Researcher: What is the target?

Modeller: It is RsfS, the ribosomal silencing factor of Helcobacillus massiliensis. The site spans strand residues such as Phe41, Arg72, Glu74 and Trp81, the loop from Ser32 to Thr38, and helical residues including Trp108. Every structure and binding effect here is inferred by computation, not observed.

Researcher: The target sequence is: MSIPQESIDMARVAGQAATDRLAENVIALDVSEQLAITDIFVIASADSERQVSAVCNGIEQDMHKAGYKLKRREGESDARWILMDFTDIVVHVQHAEDREFYALDRLWRDAPVIDLQLDDGRPAHH

The starting binder, a nanobody, is: QVQLQESGGGLVQAGDSLRLSCAASGRISSDNPMGWFRQAPGKEREFVAASGWYAAYRDSVKGRFTISRNNAKNTVYLQMNSLKPEDTAVYYCVANTEGSSPFLIILSPNLYWGQGTQVTVSS

In silico complex, binder last:
Amino acid sequence: MSIPQESIDMARVAGQAATDRLAENVIALDVSEQLAITDIFVIASADSERQVSAVCNGIEQDMHKAGYKLKRREGESDARWILMDFTDIVVHVQHAEDREFYALDRLWRDAPVIDLQLDDGRPAHH
Amino acid sequence: QVQLQESGGGLVQAGDSLRLSCAASGRISSDNPMGWFRQAPGKEREFVAASGWYAAYRDSVKGRFTISRNNAKNTVYLQMNSLKPEDTAVYYCVANTEGSSPFLIILSPNLYWGQGTQVTVSS
């Protein structure tokens, strides 16, 4: 049985929020076959600690506006990474250097990719 | 600044059980997540289980493996039941000294690692 549509909807809001704030390599992975509670990882990267924080602030704002409850946000101390746990989905935004080091797509390379339906051509932004 | 000591590995037959232990010392809180990775010969390291404010498992071990923690001892345990030859690997204890989410074991680039303990399951 596929993951619930609400989880997909949440991931799309988070992914669009990251894209709106110019995050890089925004991807969503279906981990529901591998993990008991969480259905989707949404992973993004940014080129600086300040940008990691800005992306995550935007995600939190847009998810809140959509009515999705943030359970826990961690990683604030130096902002090399921030993890945002919404239970059904987990969002992880990290510095681009760390993403290459861990090769997260290699650890999860067989997980199906969720189509986030991102719109990066929004008229108000470049 | 964090030291992790695994124990409990060994040679067993398929269907047997083993319990791994990992004691943490140093600058680590009982709230910080701990967990396990494993690496079979010639394979990449792979996530097995993590304990934080809730437990997360690799699907292939769900229902057979149980992670638990004694916070007073900063010790994490991996109870491995119904072992299969495919579970043969070096099992590494890992910890993150930030946060409490089990996903900080999976997604964080900066983990502390133990030296590993060998688990061999013969058919």
């Amino acid at each position: 049985m596929s993951i619930p549509q609400e989880s997909i909807d949440m991931a799309r809001v988070a992914g669009q929020a990251a894209t709106d704030r110019l995050a890089e390599n925004v991807i969503a992975l279906d981990v529901s076959e591998q993990l008991a509670i969480t259905d989707i990882f949404v992973i993004a990267s940014a080129d600086s600690e300040r940008q990691v924080s800005a992306v995550c602030n935007g995600i939190e704002q847009d998810m809140h506006k959509a009515g999705y409850k943030l359970k826990r946000r961690e990683g604030e101390s130096d902002a090399r990474w921030i993890l945002m746990d919404f239970t059904d989905i987990v969002v992880h935004v990290q510095h681009a250097e760390d993403r290459e080091f861990y090769a997260l797509d290699r650890l999860w390379r067989d997980a199906p990719v969720i189509d986030l339906q991102l719109d990066d051509g929004r008229p108000a932004h470049h | 600044q964090v030291q992790l000591q695994e124990s409990g590995g060994g040679l067993v037959q398929a269907g047997d059980s083993l319990r791994l232990s990992c004691a943490a010392s140093g600058r680590i809180s009982s709230d910080n997540p701990m967990g396990w990775f494993r690496q079979a010969p010639g394979k990449e390291r792979e996530f097995v289980a993590a304990s934080g404010w809730y437990a997360a498992y690799r699907d292939s071990v769900k229902g057979r493996f149980t992670i638990s923690r004694n916070n007073a001892k900063n010790t994490v345990y991996l109870q491995m039941n119904s072992l299969k030859p495919e579970d043969t690997a070096v099992y590494y204890c890992v910890a993150n000294t930030e946060g409490s989410s089990p996903f900080l074991i999976i997604l964080s680039p900066n983990l502390y690692w133990g030296q590993g303990t060998q688990v061999t399951v013969s058919s």

Numbering runs sequentially along each chain, without an antibody scheme. Each step modifies the template, our best design so far. What comes of tryptophan in place of the binder's Glu98, which rests against target Trp81?

Modeller: Predicted binding is weaker. No reliable binding arrangement emerges, so I can only suggest that the large indole fits poorly at this point in CDR3.

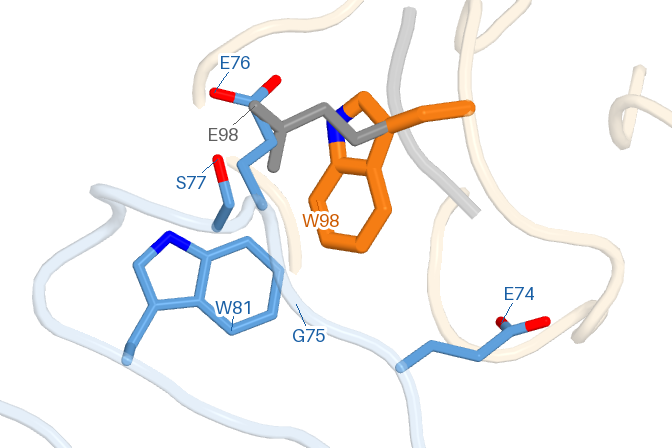
Tryptophan in place of Glu98 near target Glu76, Ser77 and Trp81, with the old side chain gray, the new one orange and target residues blue. Throughout, dashed lines are the polar contacts of just the one model drawn; the discussion ignores those that don't recur across predictions.

Researcher: The binder's Leu107, also in CDR3, touches the target's Phe41, His92 and Leu104. What about glutamate in its place?

Modeller: It underperforms in silico, and its placement on the target is uncertain. Burying a charge among largely nonpolar side chains is probably costly.

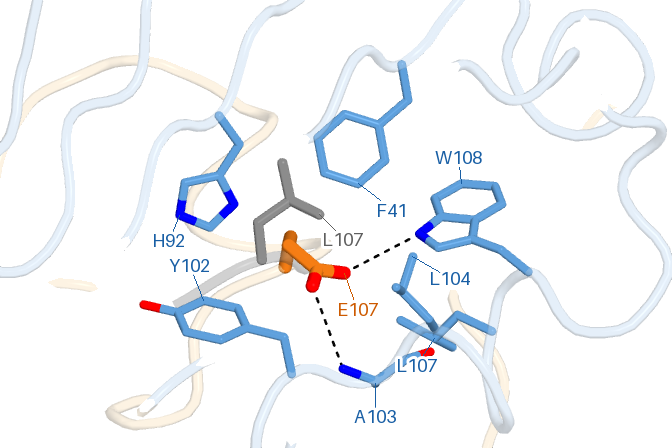
Glutamate in place of binder Leu107, with target Phe41, His92 and Leu104.

Researcher: And proline in place of CDR3's Ser101, whose backbone hydrogen-bonds to target Glu74?

Modeller: Predicted affinity decreases sharply, with no trustworthy complex to inspect. Proline has no amide hydrogen to donate and restricts the backbone, and either could disrupt that bond.

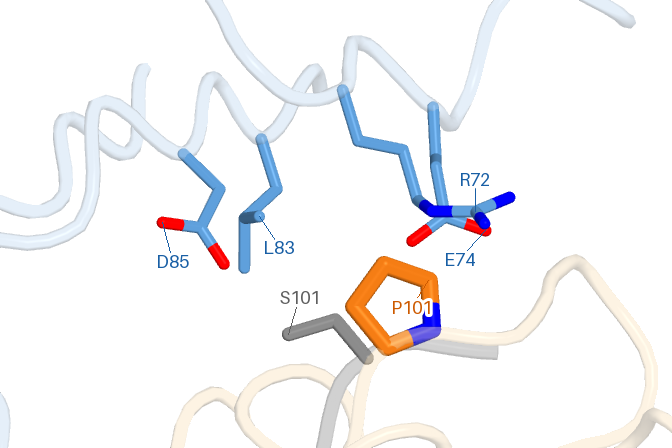
Proline in place of Ser101, overlaid on the template's pose near target Arg72 and Glu74.

Researcher: Ile106 in the same loop lies against the target's Phe41 and Trp108. How does asparagine do in its place?

Modeller: That makes a poorer predicted binder, with no dependable docking position. A polar amide is presumably a weak partner for those aromatic rings.

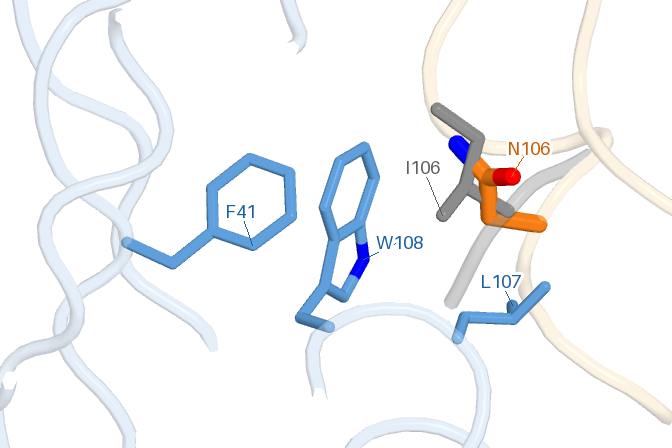
Asparagine in place of Ile106, with target Phe41 and Trp108.

Researcher: Now take glutamate in place of Trp53 in CDR2, with histidine in place of Ser100 in CDR3. Trp53 contacts target Arg72 and Asp85, while Ser100 hydrogen-bonds to Arg72 and, through its backbone, Glu74.

Modeller: The pair outperforms the template in silico, and both are carried forward. Glu53 forms a salt bridge with Arg72, and His100 keeps only the backbone bond to Glu74. The binder's Phe103 gains contact with target Ile37, while its Tyr54 loses a hydrogen bond to Asp85. Charge pairing plausibly helps, but neither replacement can be credited alone.

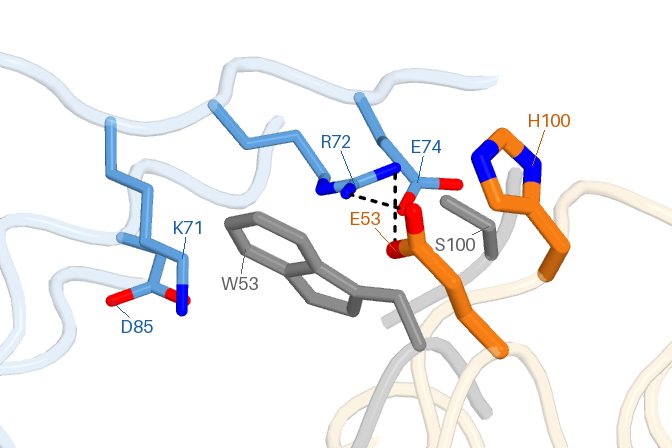
Glutamate in place of Trp53 and histidine in place of Ser100, near target Arg72, Glu74 and Asp85.

Researcher: What about tryptophan in place of Phe103 and tyrosine in place of Leu107, both in CDR3? The phenylalanine meets target Ile37, Thr38, Phe41 and Val90, and the leucine meets Phe41, His92 and Leu104.

Modeller: Predicted binding is much weaker, and no convincing complex forms. The larger side chains may overcrowd this patch, though either could be responsible.

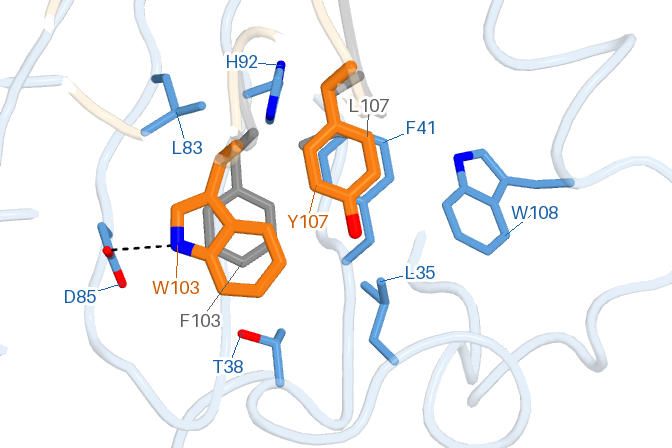
Tryptophan in place of Phe103 and tyrosine in place of binder Leu107, near target Thr38, Phe41 and His92.

Researcher: The binder's Leu104, in CDR3, sits on the target's Trp81 and Leu83. Suppose methionine takes its place.

Modeller: Predicted affinity increases, so this becomes the template. Met104 keeps Trp81 and trades Leu83 for Glu74 and Gly75. The binder's Ser101 adds a hydrogen bond to Glu74, Phe103 reaches Asp85, and Glu98 leaves Trp81 for the backbone of Ser77. The flexible, unbranched chain may let the loop settle more comfortably.

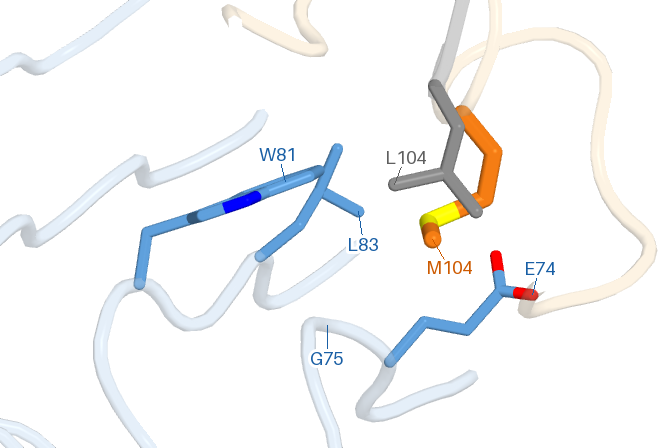
Methionine in place of binder Leu104, with target Glu74, Gly75, Trp81 and Leu83.

Researcher: How does the design fare with lysine in place of Tyr54, a CDR2 residue touching target Ile37?

Modeller: It is a poorer predicted binder. Lysine still touches Ile37, but the binder's Glu44 loses a salt bridge to target Arg109, and its Asp59 loses contacts with Leu35 and Ala36. The local packing does not explain those losses.

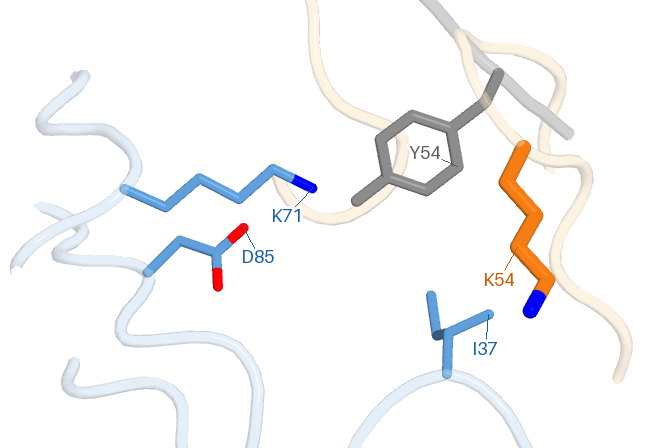
Lysine in place of Tyr54, near target Ile37, Lys71 and Asp85.

Researcher: Next comes glutamine in place of Gly99, with histidine in place of Phe103, both in CDR3. The glycine only grazes target Glu74, while the phenylalanine now contacts Ile37, Thr38, Phe41, Leu83, Asp85 and Val90.

Modeller: This underperforms badly in silico, and its binding geometry is unresolved. Histidine may be too polar for that pocket, or the loop may need glycine. This step cannot separate the two.

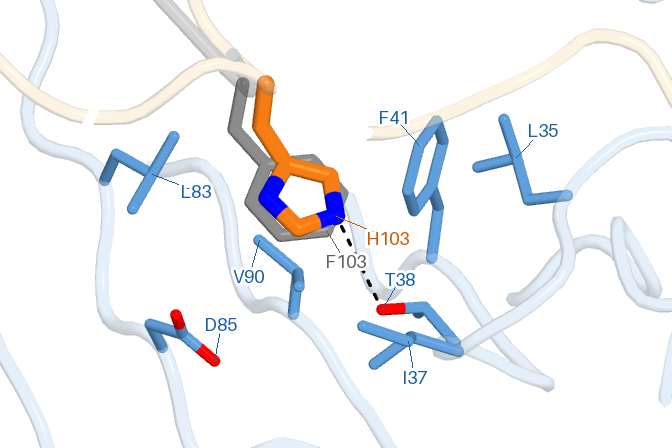
Histidine in place of Phe103, among target Ile37, Phe41, Leu83 and Val90.

Researcher: Asp59 in CDR2 lies along target Glu33, Gln34 and Leu35, pairs backbones with Gln34, and hydrogen-bonds to Ala36's backbone. What does asparagine do in its place?

Modeller: Predicted binding is stronger, and the template takes on Asn59. It keeps those hydrogen bonds and adds others to the backbone of Ser32 and Glu33, although the binder's Ile106 slips off Leu35. The likely reason is that an amide can donate to backbone carbonyls, which a carboxylate cannot. Removing a negative charge near Glu33 may also help.

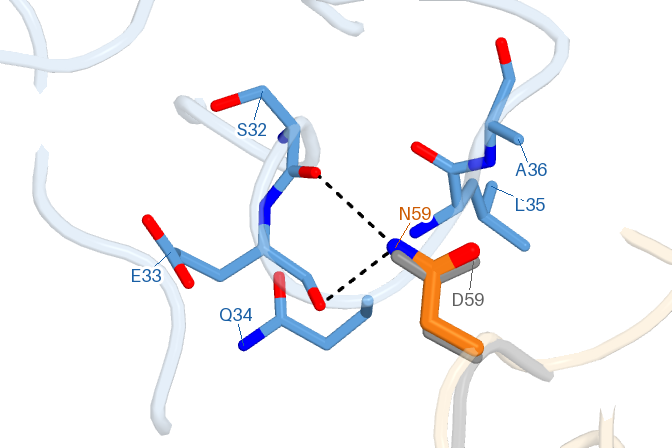
Asparagine in place of Asp59, beside the target loop from Ser32 to Ala36.

Researcher: Consider glutamine in place of CDR2's Arg58, which just brushes target Gln34 and Leu35, plus leucine in place of Phe103 in its pocket between Ile37, Phe41 and Val90.

Modeller: Predicted affinity decreases. Gln58 settles against Gln34, and Leu103 keeps much of the pocket but misses Thr38 and Phe41. The shorter reach may be the cost, although the glutamine could contribute.

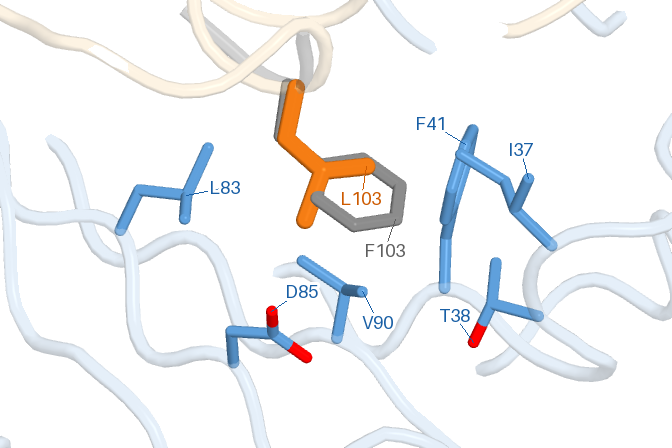
Leucine in place of Phe103, with target Ile37, Thr38, Phe41 and Val90.

Researcher: And from those same template contacts, lysine in place of Arg58 with isoleucine in place of Phe103?

Modeller: That is a far poorer predicted binder. Lys58 stays marginal, and Ile103 also misses Thr38 and Phe41. Hydrogen bonds vanish between binder Ser101 and target Glu74, and between binder Leu107's backbone and target His92. Branching near the backbone may shift CDR3, but isoleucine's effect is not isolated.

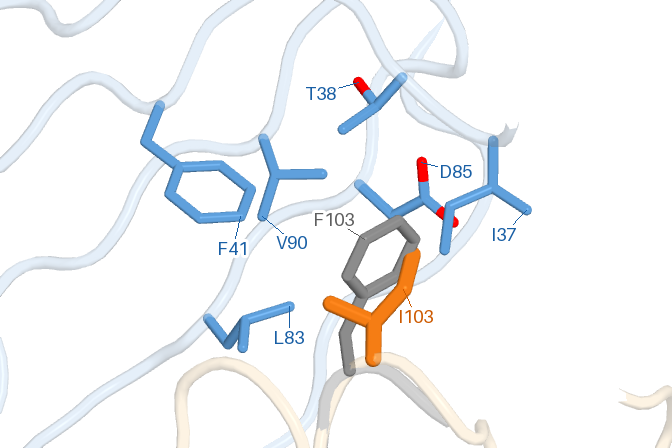
Isoleucine in place of Phe103, with target Thr38, Phe41, Leu83 and Val90.

Researcher: What about arginine alone in place of the binder's Gly99, which skims target Glu74?

Modeller: Predicted affinity decreases steeply. Arg99 lies against Glu74 without forming a salt bridge, and the same hydrogen bonds from Ser101 and Leu107 disappear. The loop may depend on glycine's small size or backbone freedom, which would also fit the step with glutamine there.

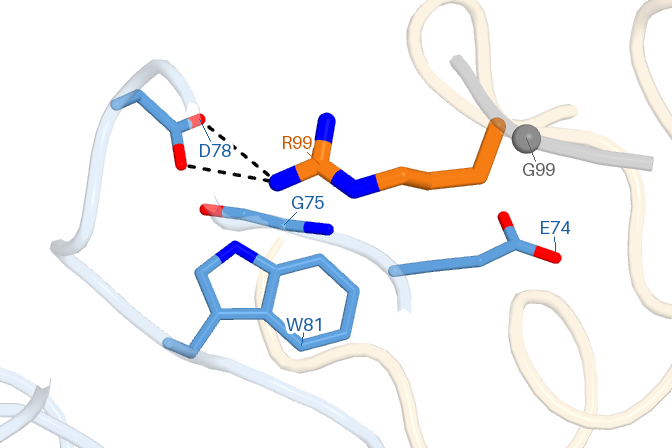
Arginine in place of Gly99, near target Glu74, Gly75, Asp78 and Trp81.

Researcher: The binder's Asn59 hydrogen-bonds to the target backbone at Ser32, Glu33, Gln34 and Ala36. How does tryptophan compare in its place?

Modeller: It underperforms in silico. Trp59 spreads over the loop, keeping the Ser32 and Gln34 bonds and adding one to Leu35, but giving up those to Glu33 and Ala36. The extra packing apparently does not make up for the amide's fit.

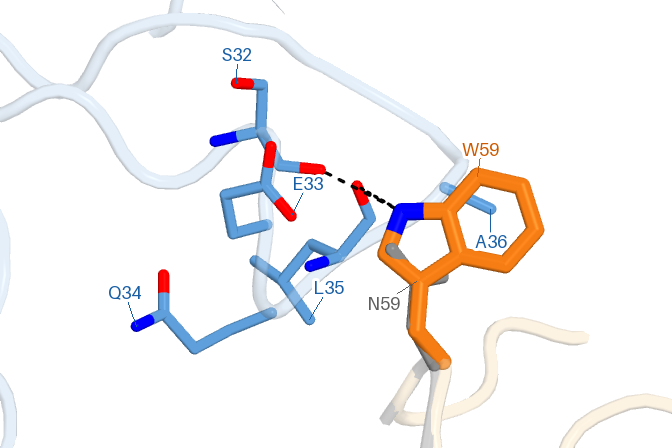
Tryptophan in place of Asn59, along target Ser32, Glu33, Gln34, Leu35 and Ala36.

Researcher: Take tyrosine in place of CDR2's Ala56, which touches target Ile37, with valine in place of CDR3's Leu107. That leucine now contacts target Phe41, Leu83, Val90 and Leu104, with a backbone bond to His92.

Modeller: Predicted binding is far weaker. Tyr56 still meets Ile37, but Val107 hardly reaches Leu83 and Leu104 and loses the rest. The binder's Phe103 leaves Ile37, and Ser101 loses a bond to Glu74. Valine probably underfills its site, though tyrosine may share the blame.

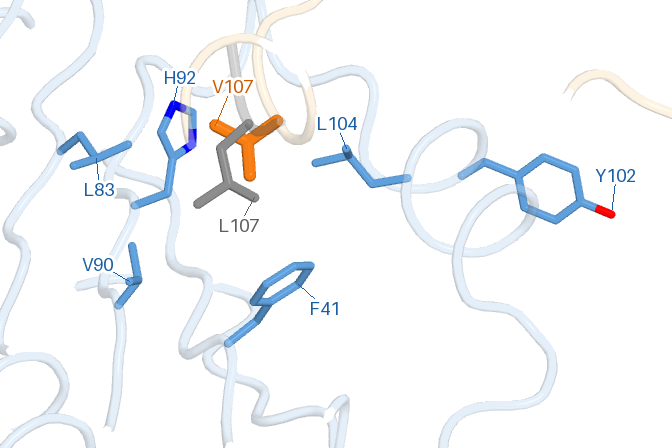
Valine in place of binder Leu107, with target Phe41, Leu83, Val90, His92 and Leu104.

Researcher: Which design is best overall?

Modeller: The one carrying Glu53, Asn59, His100 and Met104. It is a far better predicted binder than the start, with a confidently modelled interface.

Its sequence is: QVQLQESGGGLVQAGDSLRLSCAASGRISSDNPMGWFRQAPGKEREFVAASGEYAAYRNSVKGRFTISRNNAKNTVYLQMNSLKPEDTAVYYCVANTEGHSPFMIILSPNLYWGQGTQVTVSS

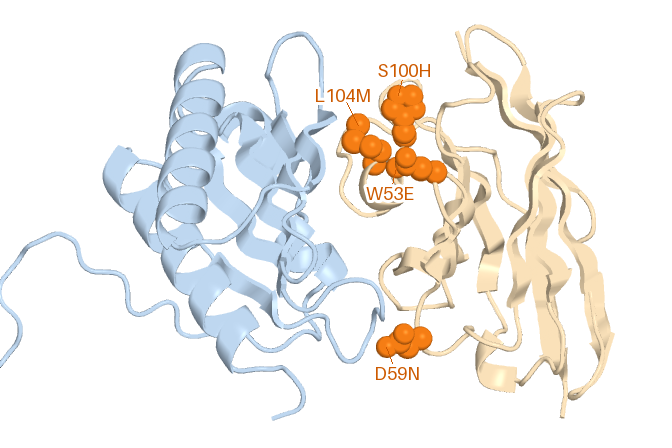
The final complex, with the target pale blue, the binder pale orange and side chains that differ from the start as orange spheres.

Researcher: So what does this target want from a binder?

Modeller: The predictions favor a hydrophobic CDR3 core of Phe103, Ile106 and Leu107 around target Phe41, with flexible Met104 against target Trp81. Around that core, they favor Asn59's amide along the target's Ser32 to Ala36 backbone, Tyr54 on Ile37, and Ser101 bonded to Glu74. Glu53, facing target Arg72, is favored together with His100. The binder's framework Glu44 also pairs with target Arg106 and Arg109, though no step varies it.

They argue against polar residues at binder positions 106 and 107, proline at 101, lysine at 54, tryptophan at 59 or 98, and long side chains at 99. Reshaping Phe103 or resizing Leu107 also looks unfavorable, though that evidence comes only from paired replacements.